HypC/HybG/HupF proteins are small bacterial chaperones that help assemble hydrogenases, and one of them was the target for this antibody Fv. The site took in its N-terminus, the neighboring strands and loops, and one face of a helix near its C-terminus.

Target sequence: MCLSVPSKVVEIHAGDAATVETMGVQRQVSLALMPEAVELGDYVLIHVGFAMNKIDEADALESLALYQEMIALMDAPHESN

Starting antibody: VH: EVQLVQSGAEVKKPGSSVKVSCKASGYTKSSYEFHWVRQAPGQSLEWIGYIYPGNGYTDYNQKFKNRATLTVDNPTNTAYMELSSLRSEDTAFYYCVNEINGVDYWGQGTLVTVSS VL: DIQLTQSPSTLSASVGDRVTITCRASESVSDFFFDNLTWFQQKPGKAPKLLMYAASILHSGVPSRFSGSGSGTEFTLTISSLQPDDFATYYCQQEKLNTVSFGQGTKVEVK

Structure prediction before any mutation:
């Protein structure tokens, strides 16, 4: 199915919006579907421009490490291309 | 290991409803989303919709939007798919699918047979 | 909605053959990080089994004779030397925005 990449909340805006950062990329998302309040530094799962729920930092960092490893494998010039 | 165990086969009459359960077990740090997919015998895979357990958000294939209802029971980590107004063409294997860190875990499938 | 079209629909092959299956999307399945195309293998009476995700990343335990390539709208699954265990139906799958779609499947059968 679709890959869900954890994103860190780096700015909270009026009107149930936030800026999140995922592996160096920032984007705006809606907080309208969040089941609980969001704070700066929280990790959230994003789907189609919406934050869906919080994920704890340890789980988020573990997931991000896996995705960073996957990206490195896709970009590796001497791996069995 | 993550496992998805679905409820048993069902035989239904046209016009009735069916509710299939899917219990996730084993270690999982979080459950991101449950998809439901069906496959009529000898046919291709067909996506029904998904539910996001964290907030209850659902989205459906337009084909099923008025007949399918996806729910979760978070304490038991169990997803449900209900399909109403059954017809003979709804005869299929119904699968739940849970994605965790890029890996799709599939249930064993539930055969729903709709016949008069 | 994004349509996925696989070719061929059926392929007859012998053990040891190189097999190539194509999946074309009606629009790009790329996001900023990944080409979100997944390949599944299905044998009769069994649930589909994940082969690879992100177009080219093998799932754990999948033999290295399987490989994937492509980006954007055109993708291929290749089996470098077909084995008896590889006779099955293969599906591509994408998710973009709120929709998931599957290709119609490619059945690889004994010649």

All structures and outcomes here are computed predictions, and none comes from an experiment. Antibody residues are marked HC (heavy chain) or LC (light chain) and numbered sequentially along each chain, while unmarked residues belong to the target. Each variant was compared with the baseline, the best design up to that point.

The first variant, HC Y57E/LC F33N, made two aromatic positions polar. HC Tyr57 in CDR-H2 had rested on Met52, and LC Phe33 in CDR-L1 on Thr22, Met23, Val25 and Ile71. It scored far below the baseline and could not be placed reliably on the target. Stripping rings from two largely hydrophobic patches was a plausible cause.

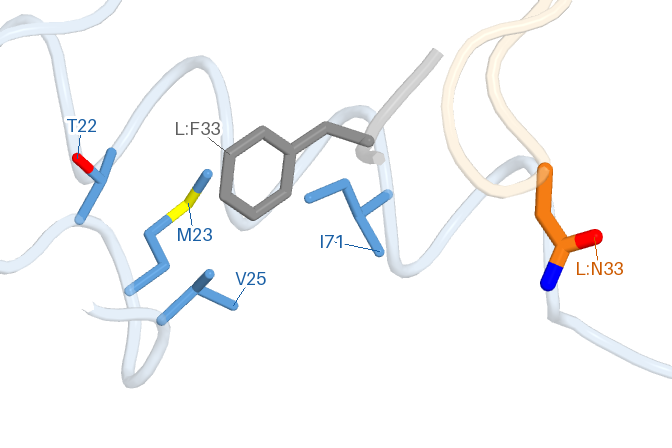
LC F33N overlaid on the baseline pose near Thr22, Met23, Val25 and Ile71, with the old side chain gray, the new one orange and target residues blue. Only one of the repeated predictions is pictured each time, with dashes for its possible hydrogen bonds; a bond that most other predictions lack is treated as absent in the text.

HC N55V/LC F33R/LC N98T changed the same phenylalanine and two asparagines. HC Asn55 in CDR-H2 had hydrogen-bonded to the backbones of Leu33 and Met52, while LC Asn98 in CDR-L3 only grazed His47 and Val48. The variant underperformed badly in silico, leaving its pose uncertain. Valine's side chain cannot form those bonds, and arginine brings charge to a greasy patch, so either could have hurt.

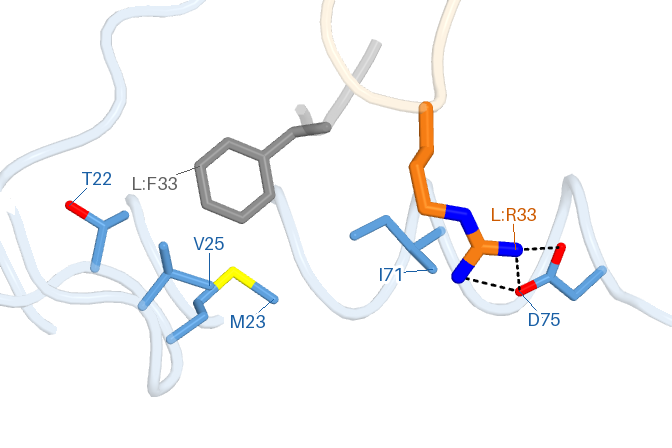
LC F33R with Thr22, Met23, Val25, Ile71 and Asp75.

HC Y57F removed just the hydroxyl from the tyrosine lying on Met52. It scored about level with the baseline and was not kept. Phenylalanine touched both Met52 and Leu33, suggesting that the ring was sufficient here.

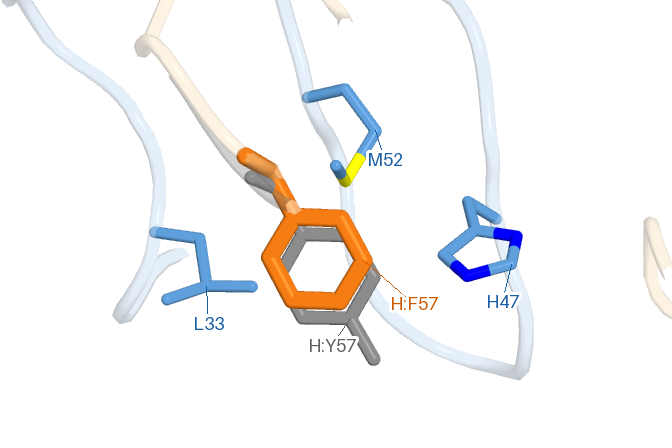
HC Y57F with Leu33, His47 and Met52.

HC Y52F made the same swap at a CDR-H2 tyrosine that leaned on Leu45 and Met52. The prediction hardly moved, and the baseline stood. The new ring sat against His47 and Met52, apparently trading one contact for a comparable one.

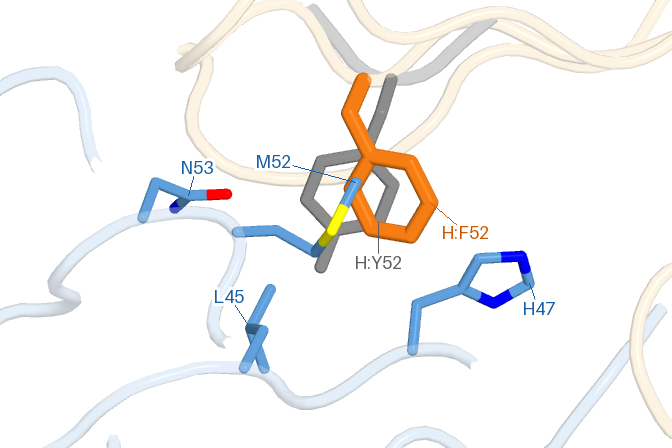
HC Y52F among Leu45, His47, Met52 and Asn53.

Next came HC Y57R/LC T38I/LC E95H. HC Tyr57 had covered Met52, LC Thr38 in CDR-L1 had brushed Met1, and LC Glu95 in CDR-L3 had hydrogen-bonded to the Cys2 backbone. This combination fell far below the baseline, with no dependable pose. Losing the ring on Met52 or disturbing the pocket around the target's N-terminus might explain it.

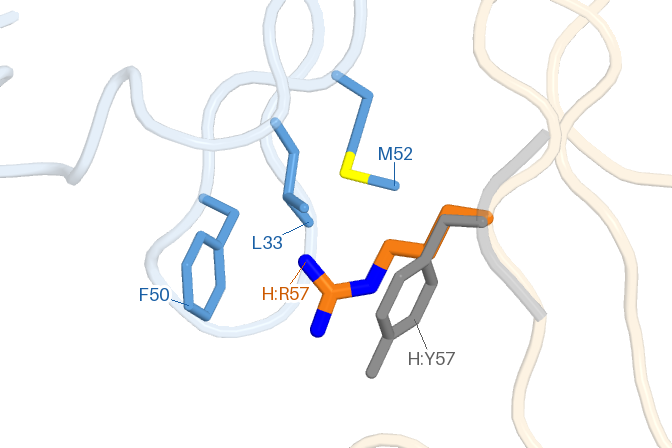
HC Y57R overlaid on the baseline pose beside Leu33, Phe50 and Met52.

HC N55D/HC V97N altered the asparagine bonded to the Leu33 and Met52 backbones, along with a CDR-H3 valine that touched Met1. In silico it underperformed by a wide margin, and no clear placement emerged. Aspartate lacks asparagine's side-chain hydrogen-bond donor, and asparagine is a polar neighbor for methionine. Both were plausible liabilities.

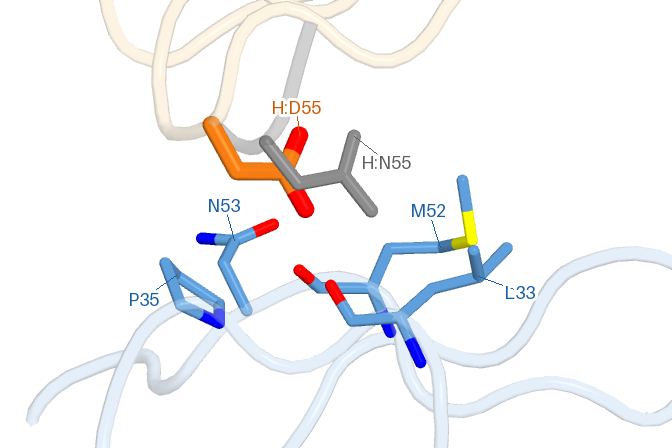
HC N55D overlaid on the baseline pose near Leu33, Pro35, Met52 and Asn53.

HC Y50F, in CDR-H2, deleted a hydroxyl that had hydrogen-bonded to His47. The result was roughly a tie, so the tyrosine stayed. Phenylalanine settled against His47 instead, implying that the bond was worth little more than the packing that replaced it.

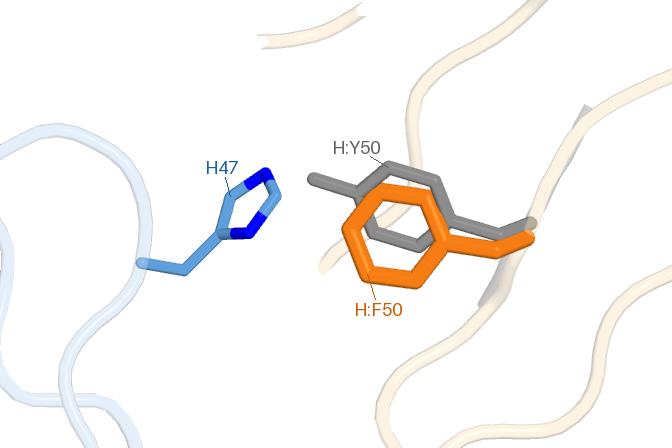
HC Y50F next to His47.

LC F33Y/LC E95T added a hydroxyl to the ring on Thr22, Met23, Val25 and Ile71, and shortened the residue bonded to Cys2. It scored on a par with the baseline and was set aside. LC Tyr33 bonded to the Thr22 backbone but packed only against Met23, while LC Thr95 bonded to the Met1 backbone and touched Met1 and Cys2. Elsewhere, HC Thr28 reached Asp59 and HC Ser30 reached Ile55, but LC Gln93 lost its bond to Met1. Gains and losses seemed to cancel.

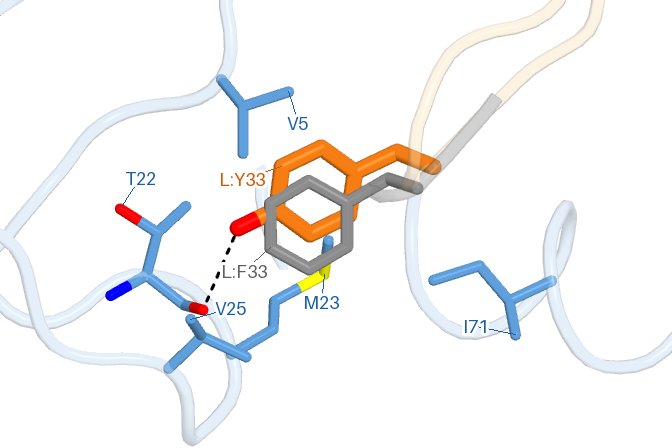
LC F33Y with Val5, Thr22, Met23, Val25 and Ile71.

HC E33Y/HC D104W exchanged two acids for aromatics. HC Glu33 in CDR-H1 had skimmed Cys2 and Ser4, whereas HC Asp104 in CDR-H3 had pressed against Met1 and hydrogen-bonded to its backbone. The variant scored far below the baseline and lacked a trustworthy pose. Tryptophan may have broken that bond and crowded Met1, though the tyrosine could have contributed too.

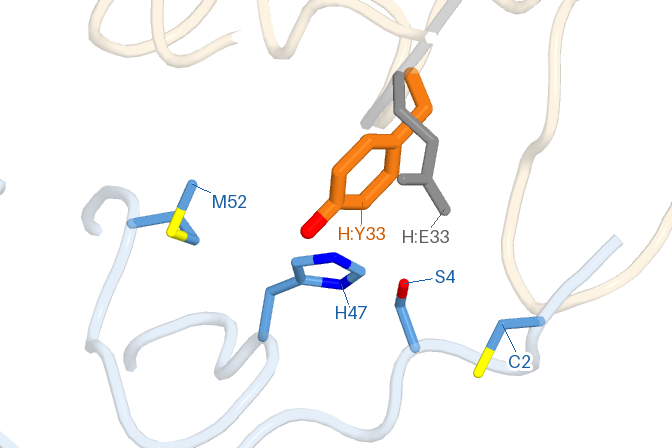
HC E33Y overlaid on the baseline pose by Cys2, Ser4, His47 and Met52.

In HC Y52G/LC F33Y, the ring on Leu45 and Met52 became glycine, and the ring on the Met23 patch again became tyrosine. The pair underperformed in silico, with its placement unresolved. Since LC F33Y had been tolerated in another combination, suspicion fell on the glycine, which removes packing surface and can loosen a loop.

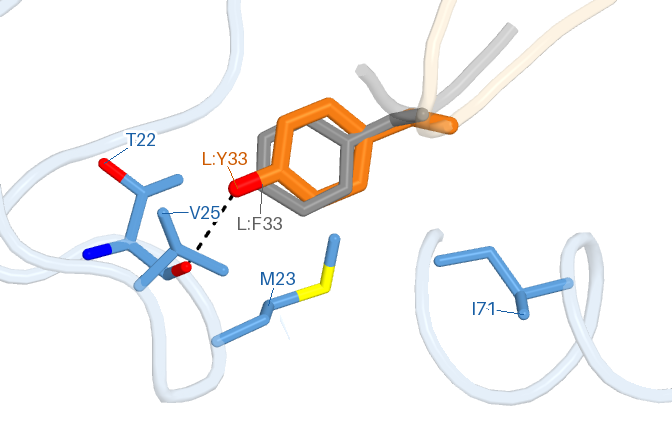
LC F33Y beside Thr22, Met23, Val25 and Ile71.

HC S31Y/LC I57V changed two positions at the rim. HC Ser31 in CDR-H1 had no lasting contact with the target, and LC Ile57 in CDR-L2 only just reached Met70, Leu73 and Met74. This variant outperformed the baseline in silico, and both edits were carried forward.

HC Tyr31 lay against Ile55 and Asp59 and hydrogen-bonded to Asp56 and Asp59, while LC Val57 nestled against Met70 and Met74. HC Lys29 also gained a salt bridge to Asp56, and HC Glu99 a bond to the Cys2 backbone. A ring tipped with a hydroxyl seemed well suited to the partly hydrophobic, partly acidic patch, although neither edit was tested alone.

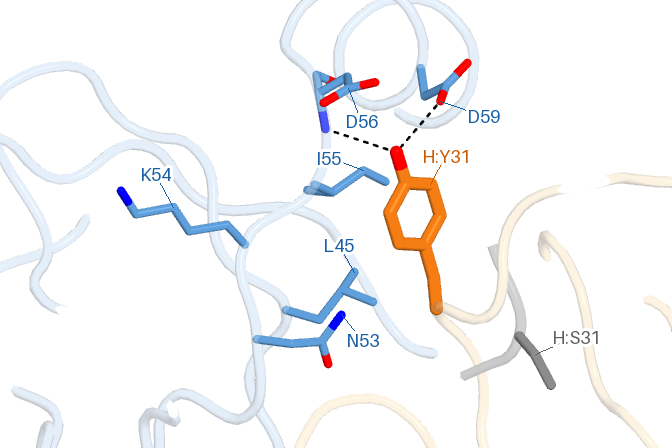
HC S31Y with Leu45, Asn53, Lys54, Ile55, Asp56 and Asp59.

On that baseline came HC Y57F/HC N101F/LC N98G. HC Tyr57 had touched Leu33 and Met52, HC Asn101 in CDR-H3 had bonded to Ser63 and touched Leu66, and LC Asn98 had lain at the edge of His47 and Val48. The variant scored about the same and was not adopted. HC Phe57 added a contact with His47, HC Phe101 met Asp59 and Ser63, and LC Gly98 stayed peripheral. The new packing perhaps offset the loss of the Ser63 bond and of another between the HC Gly102 backbone and Tyr67.

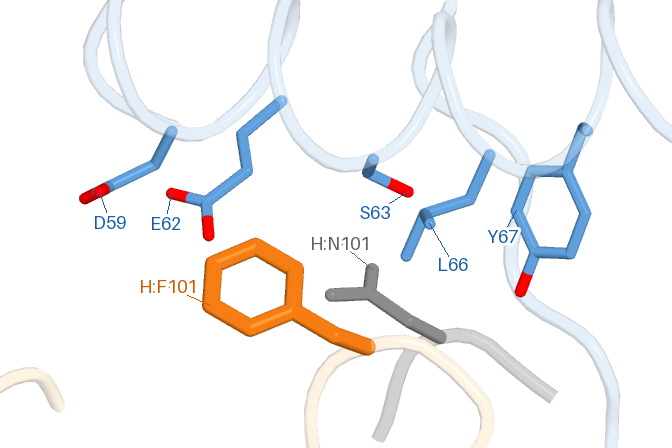
HC N101F with Asp59, Glu62, Ser63, Leu66 and Tyr67.

HC Y31G/HC Y52S put small residues in place of two tyrosines, one spanning Ile55, Asp56 and Asp59, the other by then on His47 and Met52. It scored below the baseline. HC Gly31 made only a backbone bond to Asn53, HC Ser52 scarcely reached Met52 and Asn53, and HC Asn55 stopped packing against Met52. The lost surface probably outweighed a new bond from HC Glu99 to Ser4.

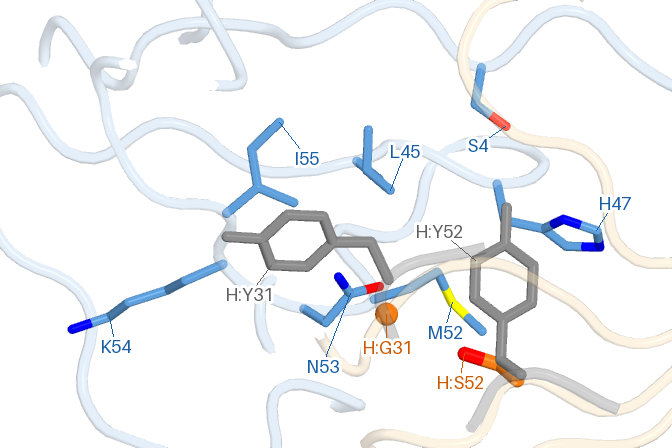
HC Y31G/HC Y52S near Leu45, His47, Met52, Asn53 and Ile55.

HC Y52F was then tried on this baseline, where the tyrosine lay against His47 and Met52. It made no appreciable difference in silico and was left out. Phenylalanine preserved both contacts, again suggesting a dispensable hydroxyl. Nearby, Ser4 gained a bond to HC Glu33 and lost contact with HC Tyr32.

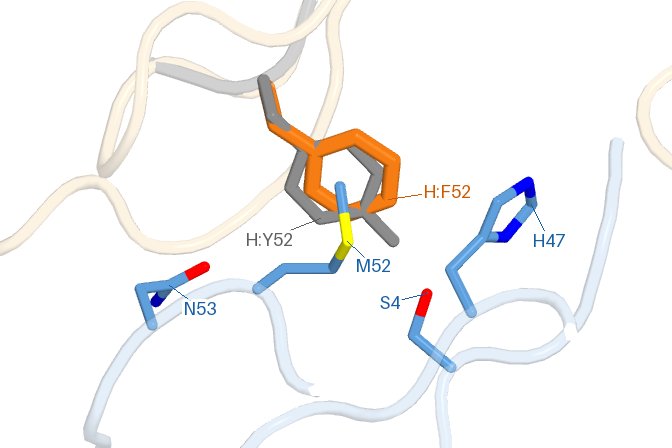
HC Y52F with Ser4, His47, Met52 and Asn53.

HC K29P/LC L97D replaced a CDR-H1 lysine salt-bridged to Asp56 and Asp59 and a CDR-L3 leucine touching Val48. The variant roughly matched the baseline, which remained in place. HC Pro29 and LC Asp97 made only glancing contact, with Asp59 and Val48 respectively. The contacts did not explain why these losses cost so little.

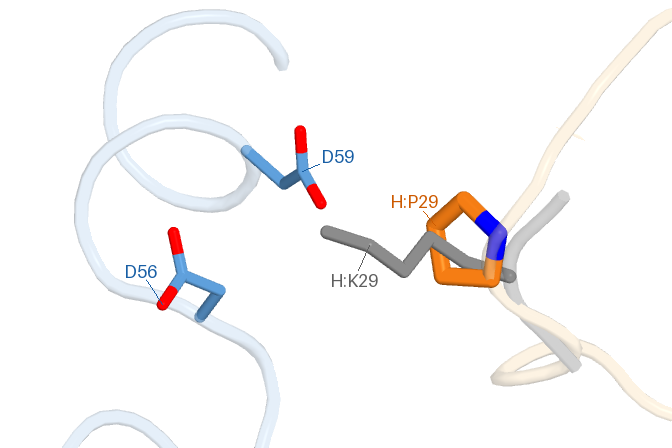
HC K29P beside Asp56 and Asp59.

HC Y52F/HC Y57F/HC E99P combined two familiar swaps with a CDR-H3 edit. The tyrosines had covered His47, Met52 and Leu33 between them, and HC Glu99 had touched Met1, Cys2 and Leu3 while bonding to the Cys2 backbone. Together the edits scored above the baseline, and all three were kept.

Both rings held their contacts, while HC Pro99 touched only Met1. That methionine gained contact with LC Glu95 and lost it with HC Trp106 and LC Phe102, and HC Lys29 packed against Asp56. These shifts offered no clear explanation. Each phenylalanine had been neutral alone, so proline may have helped by stiffening the loop or removing a partly buried charge, but a joint effect was also possible.

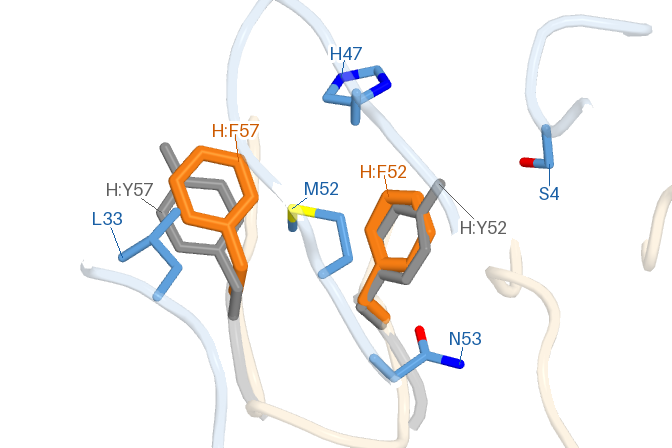
HC Y52F/HC Y57F with Ser4, Leu33, His47, Met52 and Asn53.

HC N101F returned as a single edit, replacing the asparagine that bonded to Ser63 and touched Leu66. It underperformed sharply in silico and was dropped. This time the ring lay among Cys2, Leu66, Tyr67 and Met70. The Ser63 bond and the HC Gly102 bond to Tyr67 disappeared, while HC Glu33 and HC His35 picked up Leu3. The earlier, neutral variant containing this edit had lost both bonds too, so their loss was an incomplete explanation. Perhaps a loop containing HC Pro99 was less able to accommodate the ring, or the earlier companion edits had masked its cost.

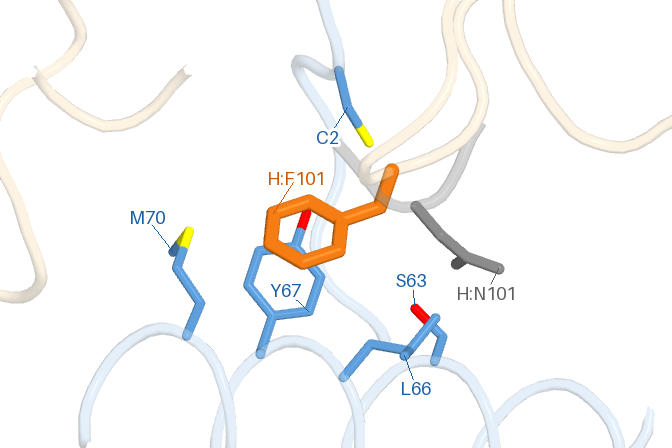
HC N101F among Cys2, Ser63, Leu66, Tyr67 and Met70.

LC E95Y replaced a glutamate that by then only rested against Met1, without its original bond to Cys2. The edit outperformed the baseline in silico and was retained. Tyrosine contacted both Met1 and Cys2, and LC Phe102 regained its contact with Met1. An uncharged ring probably lined this pocket better than an acid that no longer bonded to the target.

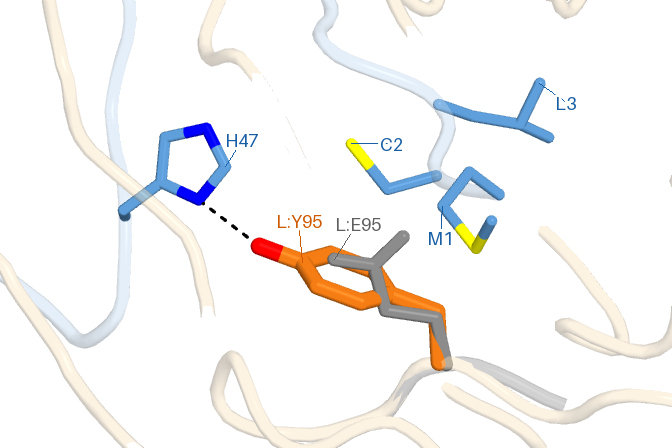
LC E95Y with Met1, Cys2, Leu3 and His47.

That variant was the best overall, scoring far above the starting antibody in silico. It carried HC S31Y/HC Y52F/HC Y57F/HC E99P/LC I57V/LC E95Y.

Final antibody: VH: EVQLVQSGAEVKKPGSSVKVSCKASGYTKSYYEFHWVRQAPGQSLEWIGYIFPGNGFTDYNQKFKNRATLTVDNPTNTAYMELSSLRSEDTAFYYCVNPINGVDYWGQGTLVTVSS VL: DIQLTQSPSTLSASVGDRVTITCRASESVSDFFFDNLTWFQQKPGKAPKLLMYAASVLHSGVPSRFSGSGSGTEFTLTISSLQPDDFATYYCQQYKLNTVSFGQGTKVEVK

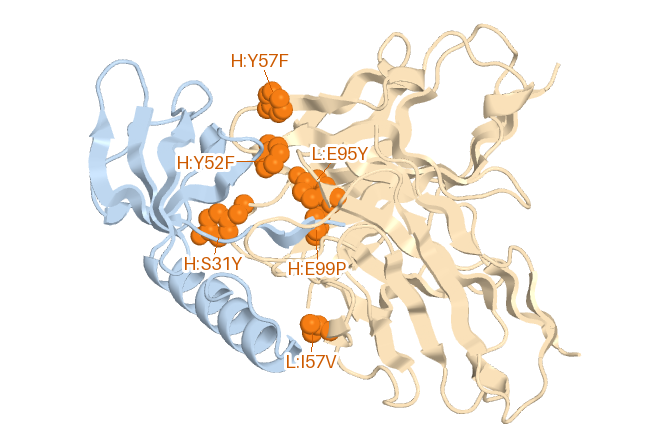
The final complex, with the target pale blue, the antibody pale orange and side chains that differ from the start shown as orange spheres.

Taken together, the predictions favored a binder that enclosed the target's Met1. HC His35, HC Val97, HC Pro99, HC Trp106, LC Tyr95 and LC Phe102 supplied a largely nonpolar lining, while HC Asp104 and LC Gln93 hydrogen-bonded to its backbone. Tyrosine at LC 95 was the only gain traced to a single edit.

Around that pocket, they favored aromatic rings at HC 52 and HC 57 over Met52, with the hydroxyls optional, and an asparagine at HC 55 to bond with the target's backbone. The best model also placed tyrosine at HC 31 against Ile55, Asp56 and Asp59, and an aromatic at LC 33 on Met23. Along the helix, it used hydrophobic LC Phe34 and LC Val57 against Met70 and Met74, and the small, polar HC Asn101 beside Ser63.

The predictions argued against tiny residues at HC 52, charges at HC 57, polar or charged replacements for the ring at LC 33, and phenylalanine at HC 101 alongside HC Pro99. Variants that replaced HC Asn55, HC Val97 or HC Asp104 also fared poorly. Most of these warnings came from combined edits, so the blame at any one position remained uncertain.